A binder for the YdhG-like domain-containing protein from Lewinella sp. 4G2 faces a mixed chemical problem. The site is largely helical, with nonpolar side chains lying among charged, mostly acidic ones, and covering the first kind risks stripping water from the second. All structures and binding outcomes here are computed by a model, and none is measured in an experiment.

Target sequence: MLMLDQDQVLDEFYQRLPENQQVIALVLRELIHETLPEVKEKISWGSPFFNGKRNICYLWVPSKKNPNNAGELGICFNYAPDIEHGGYLDMADRTRYGCHYFNSAEEIDVEALRDILLKAWAR

Starting minibinder, 74 residues: MTEAERIKLFRELIRDALRSSELLKSPEGRKEYIDEIRALAKAAGVEFDAEDLAKMPMHKLLQIYFALKREAAQ

Predicted structure:
Amino acid sequence: MLMLDQDQVLDEFYQRLPENQQVIALVLRELIHETLPEVKEKISWGSPFFNGKRNICYLWVPSKKNPNNAGELGICFNYAPDIEHGGYLDMADRTRYGCHYFNSAEEIDVEALRDILLKAWAR
Amino acid sequence: MTEAERIKLFRELIRDALRSSELLKSPEGRKEYIDEIRALAKAAGVEFDAEDLAKMPMHKLLQIYFALKREAAQ
């Protein structure tokens, strides 16, 4: 079975998002690629994963069943306990991934995220 | 470019992305946004066909816009 073109699958993920979520996702996507120019992006488990030697982070659309706990769109970092993130990432009941959820692109803390991305990359 | 300059540019891109999202909600705003992209591109020595841009989804238009704004800020 041939694999689908990742560029096409990525385009479809972003295009189908409701506008508010799409704006947040596109800004995060741009920030990730600008901060980590060697990062590779592909769809895994229905969401964009950003990978180096291992997965660095992924974007996540939270379940509508818990909309008030998660915001509109999240970014989740692999091995978050090993990253000094100052509490920006929330583990919830997870053991590996820590996430931050946004309701608007205005909420994106550029300094915090660039710092976390660089630290995650350097691991 | 310094880290402080990169952060400032991204904060400007966030504001621009929010404005662009509002424009794209209507046919009139969409035309205004496409006209702005074409003006930025022309200043950078690149021309886009308005019909080609009009067929593009929002995520493609924002990618082009981000690239043009970064180039203009250099």

The binder meets the site with helices 1 and 4. Each variant is made from the best design so far and compared with it. Mutations always refer to the binder.

## Arginine 11

Arg11, in helix 1, forms a salt bridge with target Glu111, so what does R11K do? Computed binding stays about the same, and the starting design is kept. Lys11 makes the same bridge, suggesting that either positive group serves. Binder Phe66 also gains contact with target Leu26 and Val27, to no evident benefit.

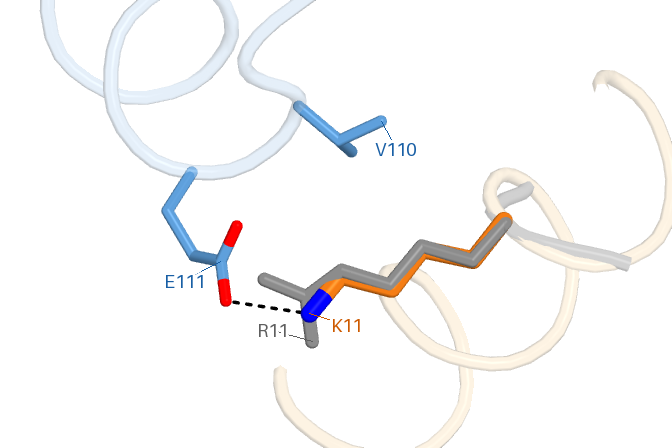
R11K near target Val110 and Glu111, with the old side chain gray, the new one orange and target residues blue. Here and below, any dashes link polar atoms that lie close in one sampled model; the description keeps to bonds found in a majority of the models.

## Glutamate 3

Glu3, early in helix 1, pairs with target Arg114. Does shortening it with E3D matter? The calculation has no real preference, and the mutation is set aside. Asp3 still reaches Arg114, so charge seems to count for more than length.

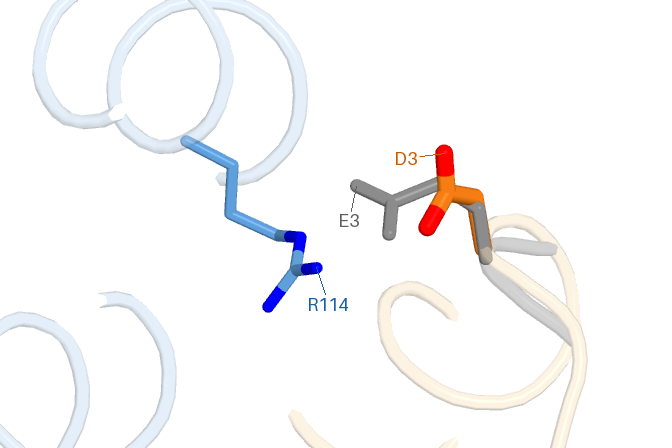
E3D beside target Arg114.

## Phenylalanine 10

Phe10, in helix 1, lies against target Glu30, Leu31, Glu34 and Val110. How does F10L fare? It is more likely to bind, by the model, and becomes the best design so far. Leu10 keeps those partners and adds target Arg114, while binder Arg11 now touches target Val110. A smaller, branched side chain probably fits this partly nonpolar patch better than a flat ring.

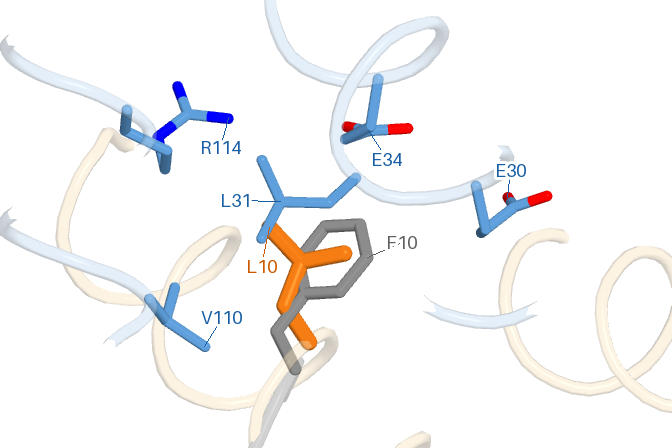
F10L among target Glu30, Leu31, Glu34, Val110 and Arg114.

## Positions 21 and 58

Ser21 in helix 1 hydrogen-bonds to target Glu19, and Met58 in helix 4 rests on target Glu19 and Gln22. What comes of S21K/M58F? Computed binding goes down, and the pair is dropped. Both new side chains touch target Glu19 and Val23, but Ser21's hydrogen bond is gone and no salt bridge replaces it. Other contacts shift, with binder Leu18 leaving target Ala105. The bulkier pair may unsettle the fit, though neither mutation can be singled out.

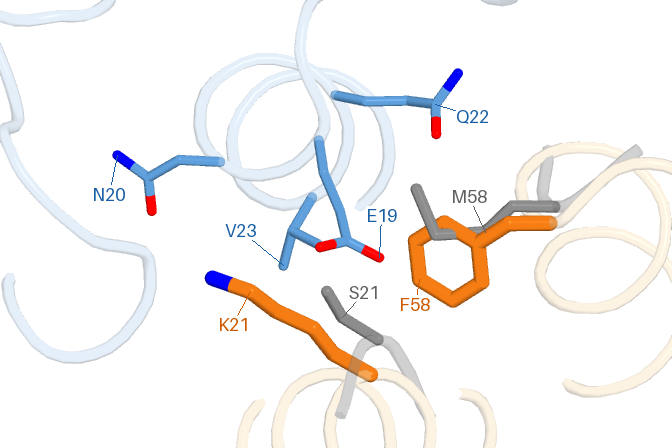
S21K/M58F near target Glu19, Gln22 and Val23.

## Histidine 59

His59, in helix 4, touches target Tyr14, Gln15 and Leu26 and has a backbone hydrogen bond with target Gln22. What happens with H59N? Computed binding is essentially unchanged, so histidine stays. Asn59 loses Tyr14 but hydrogen-bonds to Gln15 and keeps the rest, apparently an even trade.

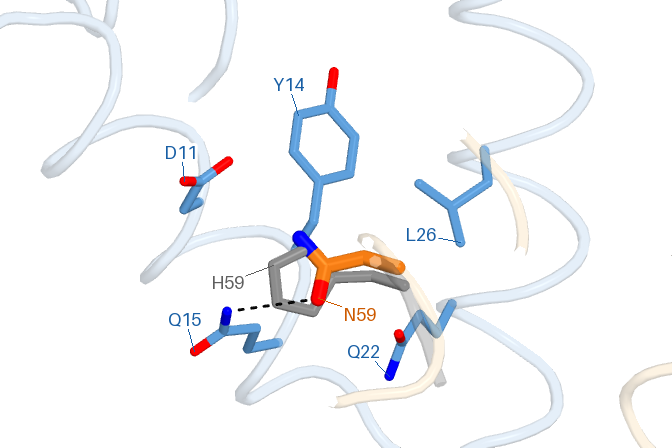
H59N with target Tyr14, Gln15, Gln22 and Leu26.

## Positions 1 and 11

Met1, at the binder's tip, has no lasting target contact, while Arg11 touches target Val110 and pairs with Glu111. What does the model make of M1Y/R11L? The variant is strongly disfavored by the calculation and is discarded. It has no reliable placement on the target. Leucine cannot form the salt bridge, but this pair alone cannot show which mutation is responsible.

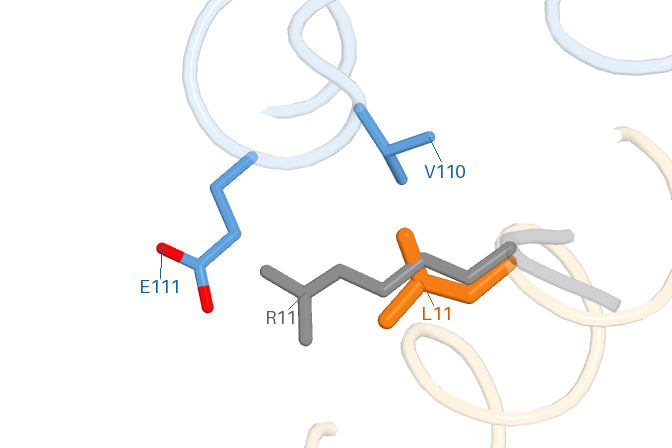
R11L near target Val110 and Glu111.

## Methionine 1

What about M1Y alone, at that tip with no regular target partner? Computed binding falls steeply, and Met1 stays. Tyr1 has no regular partner either, so the contacts do not explain this. The previous loss therefore cannot be pinned on R11L.

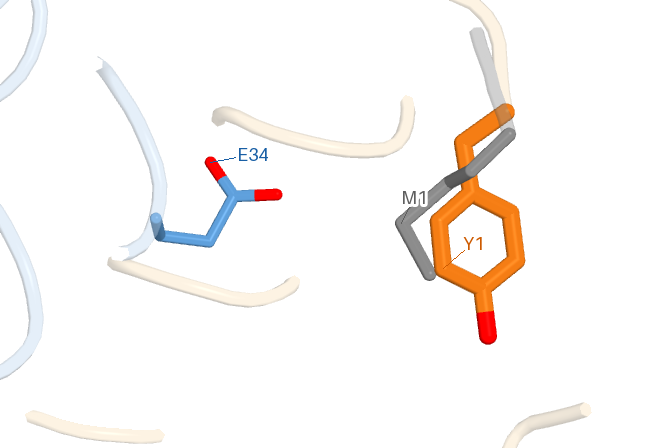
M1Y with target Glu34.

## Leucine 18

Leu18, in helix 1, sits against target Ala105 and Glu106. What if L18G removes its side chain? The variant is less likely to bind, by the model, and is not kept. Gly18 only grazes Glu106, and binder Arg11 loses target Val110. Lost nonpolar packing is a likely cause, and glycine may also loosen the helix.

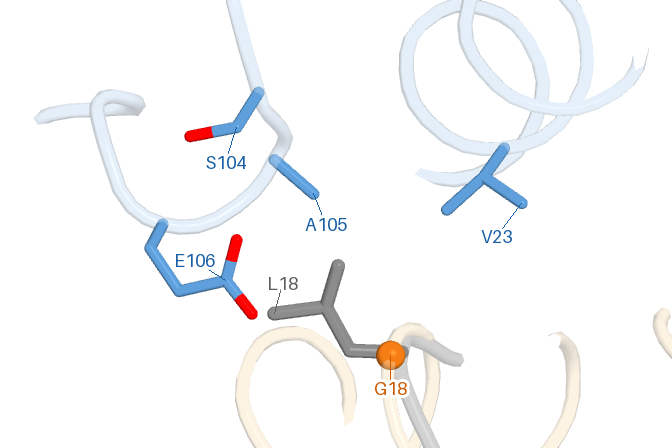
L18G near target Val23, Ala105 and Glu106.

## Positions 6, 11, 18 and 62

In helix 1, Arg6 pairs with target Glu34 and lies against the like-charged target Arg114, Arg11 meets target Val110 and Glu111, and Leu18 covers target Ala105 and Glu106. Leu62 in helix 4 touches target Leu26. How does R6W/R11L/L18F/L62W do? Computed binding drops sharply, and all four mutations are discarded. The model finds no dependable binding arrangement. Lost salt bridges, crowding by the rings, or both could be responsible.

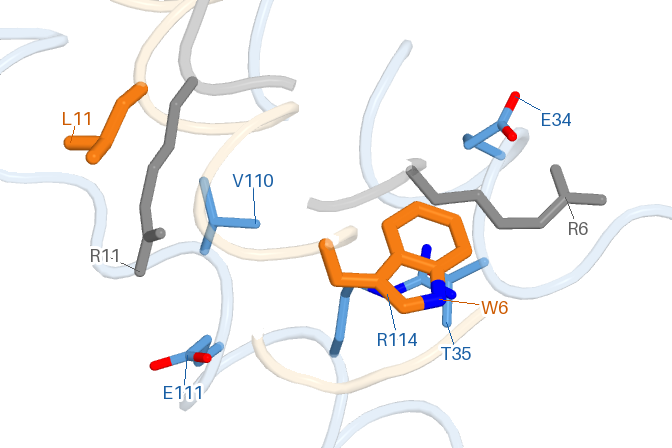
R6W and R11L, laid onto the earlier design's pose, near target Glu34, Val110, Glu111 and Arg114.

## Positions 6 and 21

Arg6 bridges to target Glu34 beside target Arg114, and Ser21 hydrogen-bonds to target Glu19. What follows from R6Y/S21N? This variant is far less likely to bind, by the model, and is left behind. Its position on the target is uncertain. Tyrosine removes the repulsion with Arg114 but also the attraction to Glu34, plausibly a poor exchange, although Asn21 may contribute.

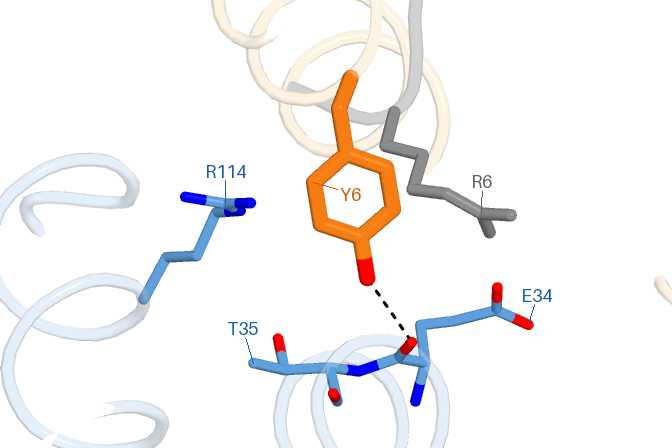
R6Y near target Glu34, Thr35 and Arg114.

## Positions 11 and 18

Arg11 contacts target Val110 and Glu111, and Leu18 contacts target Ala105 and Glu106. Where does R11K/L18T lead? It is disfavored by the calculation and not adopted. Lys11 preserves its contacts, while Thr18 hydrogen-bonds to Glu106 but loses Ala105. Since R11K was neutral earlier, threonine is the likelier cause: a hydrogen bond seems not to repay the missing nonpolar bulk.

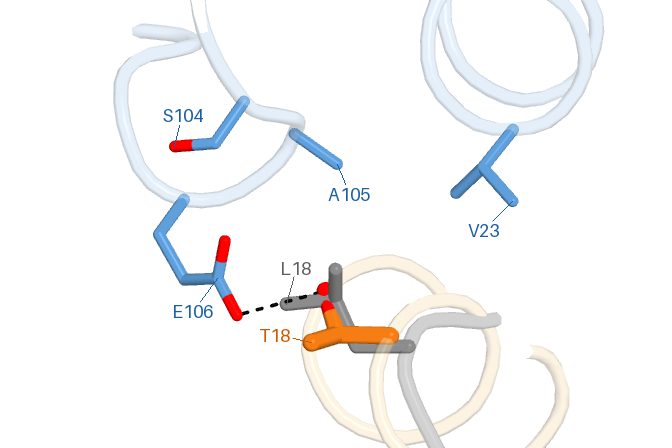
L18T near target Val23, Ala105 and Glu106.

## Positions 6 and 66

Arg6 pairs with target Glu34, and Phe66 in helix 4 leans on target Glu30. What is the effect of R6S/F66K? Computed binding goes down a long way, and both original residues stay. No trustworthy complex emerges. Every variant replacing Arg6 has fared badly, hinting that its bridge matters, but each also carries other mutations, here the loss of Phe66's ring.

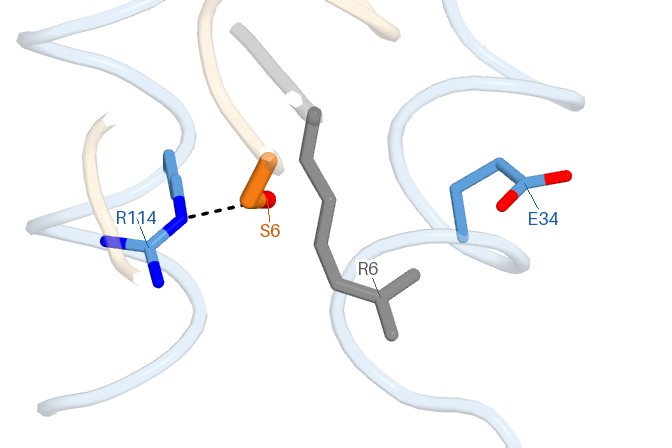
R6S beside target Glu34 and Arg114.

## Positions 11, 13, 58 and 59

In helix 1, Arg11 meets target Val110 and Glu111, and Leu13 touches target Glu30. In helix 4, Met58 rests on target Glu19 and Gln22, and His59 on target Tyr14, Gln15 and Leu26. How is R11M/L13F/M58S/H59R received? The calculation heavily disfavors it, and it is dropped. With no reliable placement to inspect, the lost salt bridge and reduced packing at position 58 are only candidate explanations.

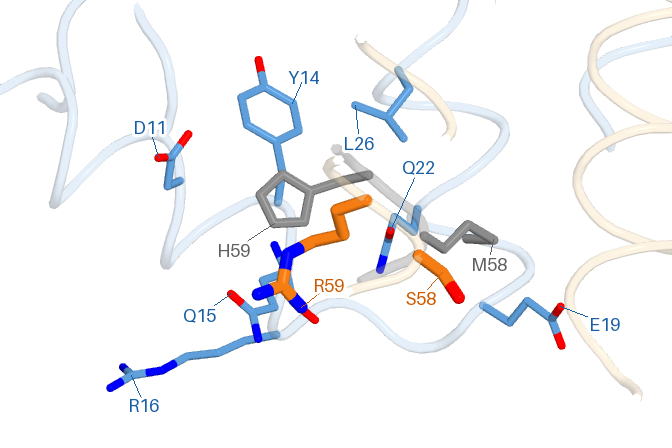
M58S and H59R, laid onto the earlier design's pose, near target Tyr14, Gln15, Glu19, Gln22 and Leu26.

## Positions 17, 25, 63 and 66

Ala17 brushes target Val23 and Val27, Lys25 brushes target Glu19, and Gln63 just reaches target Arg29, while Phe66 lies on target Glu30. What does A17E/K25E/Q63M/F66R bring? By the model, it is much less likely to bind, so nothing carries forward. The binder cannot be placed with confidence. Putting glutamates beside nonpolar valines and acidic Glu19 could be costly, but no mutation is isolated.

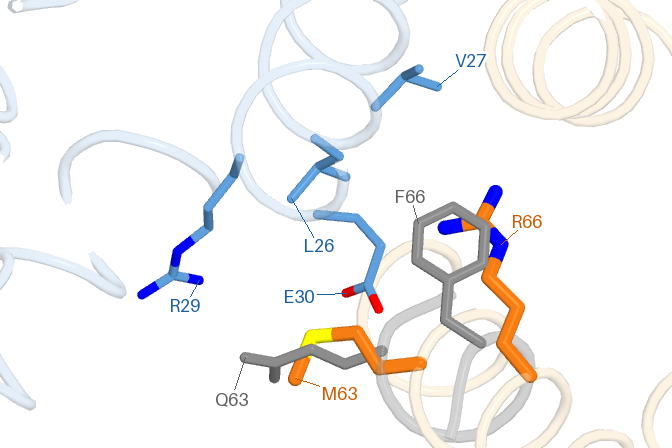
Q63M and F66R, laid onto the earlier design's pose, near target Leu26, Val27, Arg29 and Glu30.

## Positions 11 and 63

Arg11 engages target Val110 and Glu111, while Gln63 in helix 4 hardly reaches target Arg29. How does R11K/Q63A compare? Computed binding goes up, and both mutations join F10L in the best design so far. Lys11 keeps both partners, and Ala63 has no lasting target contact. Binder Lys25 gains a salt bridge to target Glu19, while binder Ile14 loses target Val27. Alanine may stabilize the helix or ease the fit, but it is never tested alone.

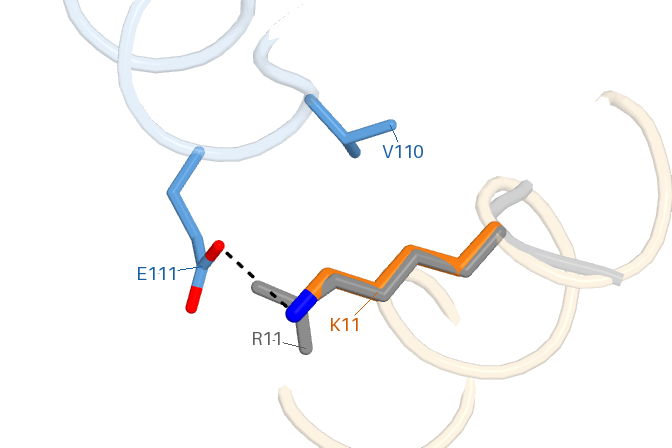
R11K beside target Val110 and Glu111.

## Positions 3, 18, 48 and 59

Glu3 pairs with target Arg114, Leu18 touches target Val23, Ala105 and Glu106, and Phe48 sits in a loop without regular target contact. His59 now hydrogen-bonds to target Asp11 and touches target Tyr14, Gln15 and Leu26. What results from E3D/L18I/F48Y/H59N? The variant is favored by the calculation, and all four mutations carry forward.

Asp3 keeps the bridge, Ile18 holds Ala105 and Glu106, and Tyr48 still has no partner. Asn59 hydrogen-bonds to Gln15 and, through the backbone, to target Gln22. Binder Ile7 gains target Arg114, Ile14 regains target Val27, and Arg6 no longer brings its charge close to Arg114, though some polar contacts elsewhere disappear. Helix 1 may sit better, but no single mutation can take the credit.

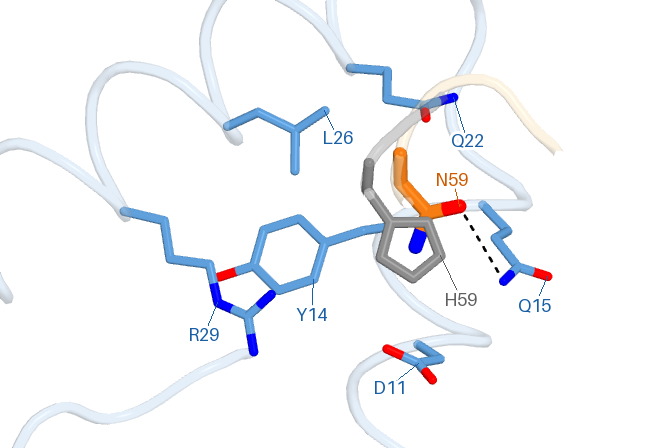
H59N among target Asp11, Tyr14, Gln15, Gln22 and Leu26.

## Positions 14, 59, 66 and 70

Ile14 in helix 1 fits against target Val27, Ala105 and Ile108. In helix 4, Asn59 meets target Gln15, Gln22 and Leu26, Phe66 touches target Glu30, and Arg70 forms a salt bridge with it. What does I14L/N59Q/F66L/R70Y do? Computed binding plunges, and the set is discarded. No dependable arrangement is found. Losing the bridge while reshaping several fitted side chains may be too much, though their shares are unknown.

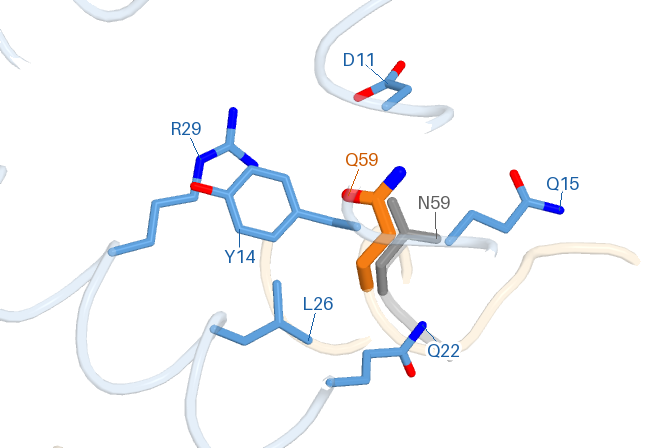
N59Q near target Gln15, Gln22 and Leu26.

## Methionine 58

Met58 now rests only on target Gln22. How does M58Y fare? It is more likely to bind, by the model, and is kept. Tyr58 holds Gln22 and extends over target Val23 and Leu26, while binder Ser21 loses target Glu19. The ring probably covers more nonpolar surface. The earlier disfavored Phe58 came with S21K and did not reach Leu26, so it was no clean test of an aromatic here.

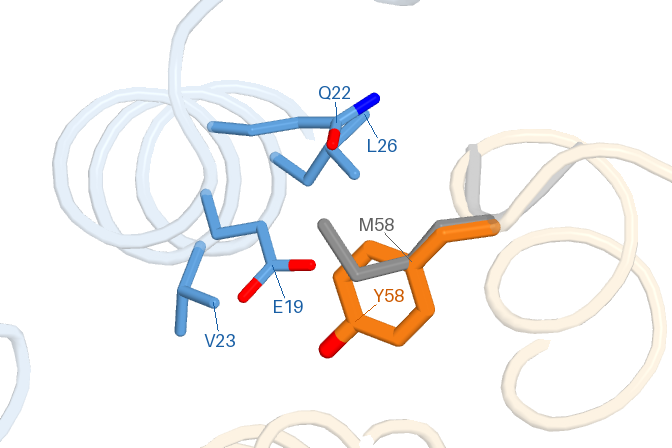
M58Y with target Glu19, Gln22, Val23 and Leu26.

## The resulting design

This last variant, carrying E3D/F10L/R11K/L18I/F48Y/M58Y/H59N/Q63A, is the best overall. Its computed binding is far above that of the start, and the model is confident of its interface.

Final sequence: MTDAERIKLLKELIRDAIRSSELLKSPEGRKEYIDEIRALAKAAGVEYDAEDLAKMPYNKLLAIYFALKREAAQ

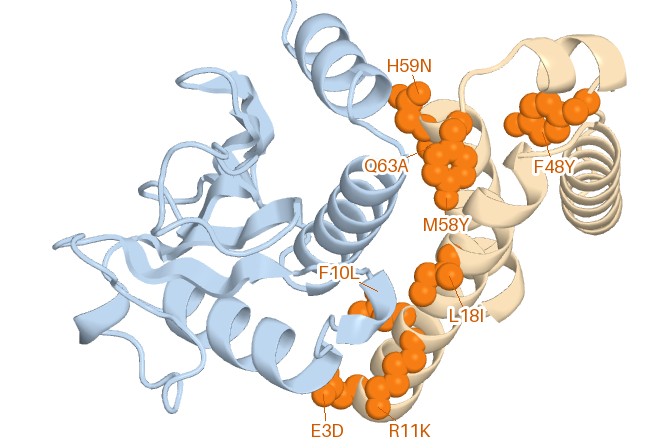
The final complex, with the target pale blue, the binder pale orange and side chains that differ from the start as orange spheres.

## What this target wants

The predictions favor a nonpolar stripe along binder helix 1: Ile7 and Leu10 around target Val110, Leu10 also on Leu31, Ile14 on target Val27, Ala105 and Ile108, and leucine or isoleucine at position 18 on Ala105. In helix 4, they favor Tyr58 over target Val23 and Leu26, with Leu62 also on Leu26 and Phe66 on target Glu30. Position 59 accepts histidine or asparagine beside target Gln15, and position 63 needs no long side chain.

Complementary charges surround this packing. Either acid at position 3 pairs with target Arg114, and arginine or lysine at position 11 with target Glu111. Binder Arg6, Lys60 and Arg70 meet target Glu34, Asp11 and Glu30 respectively, although none is tested alone.

The predictions argue against glycine or a small polar residue at position 18 and, for unexplained reasons, tyrosine at position 1. On the weaker evidence of combined mutations, they also discourage removing the positive charges at positions 6, 11 and 70, replacing Phe66, or adding acids beside target Glu19 and Val23.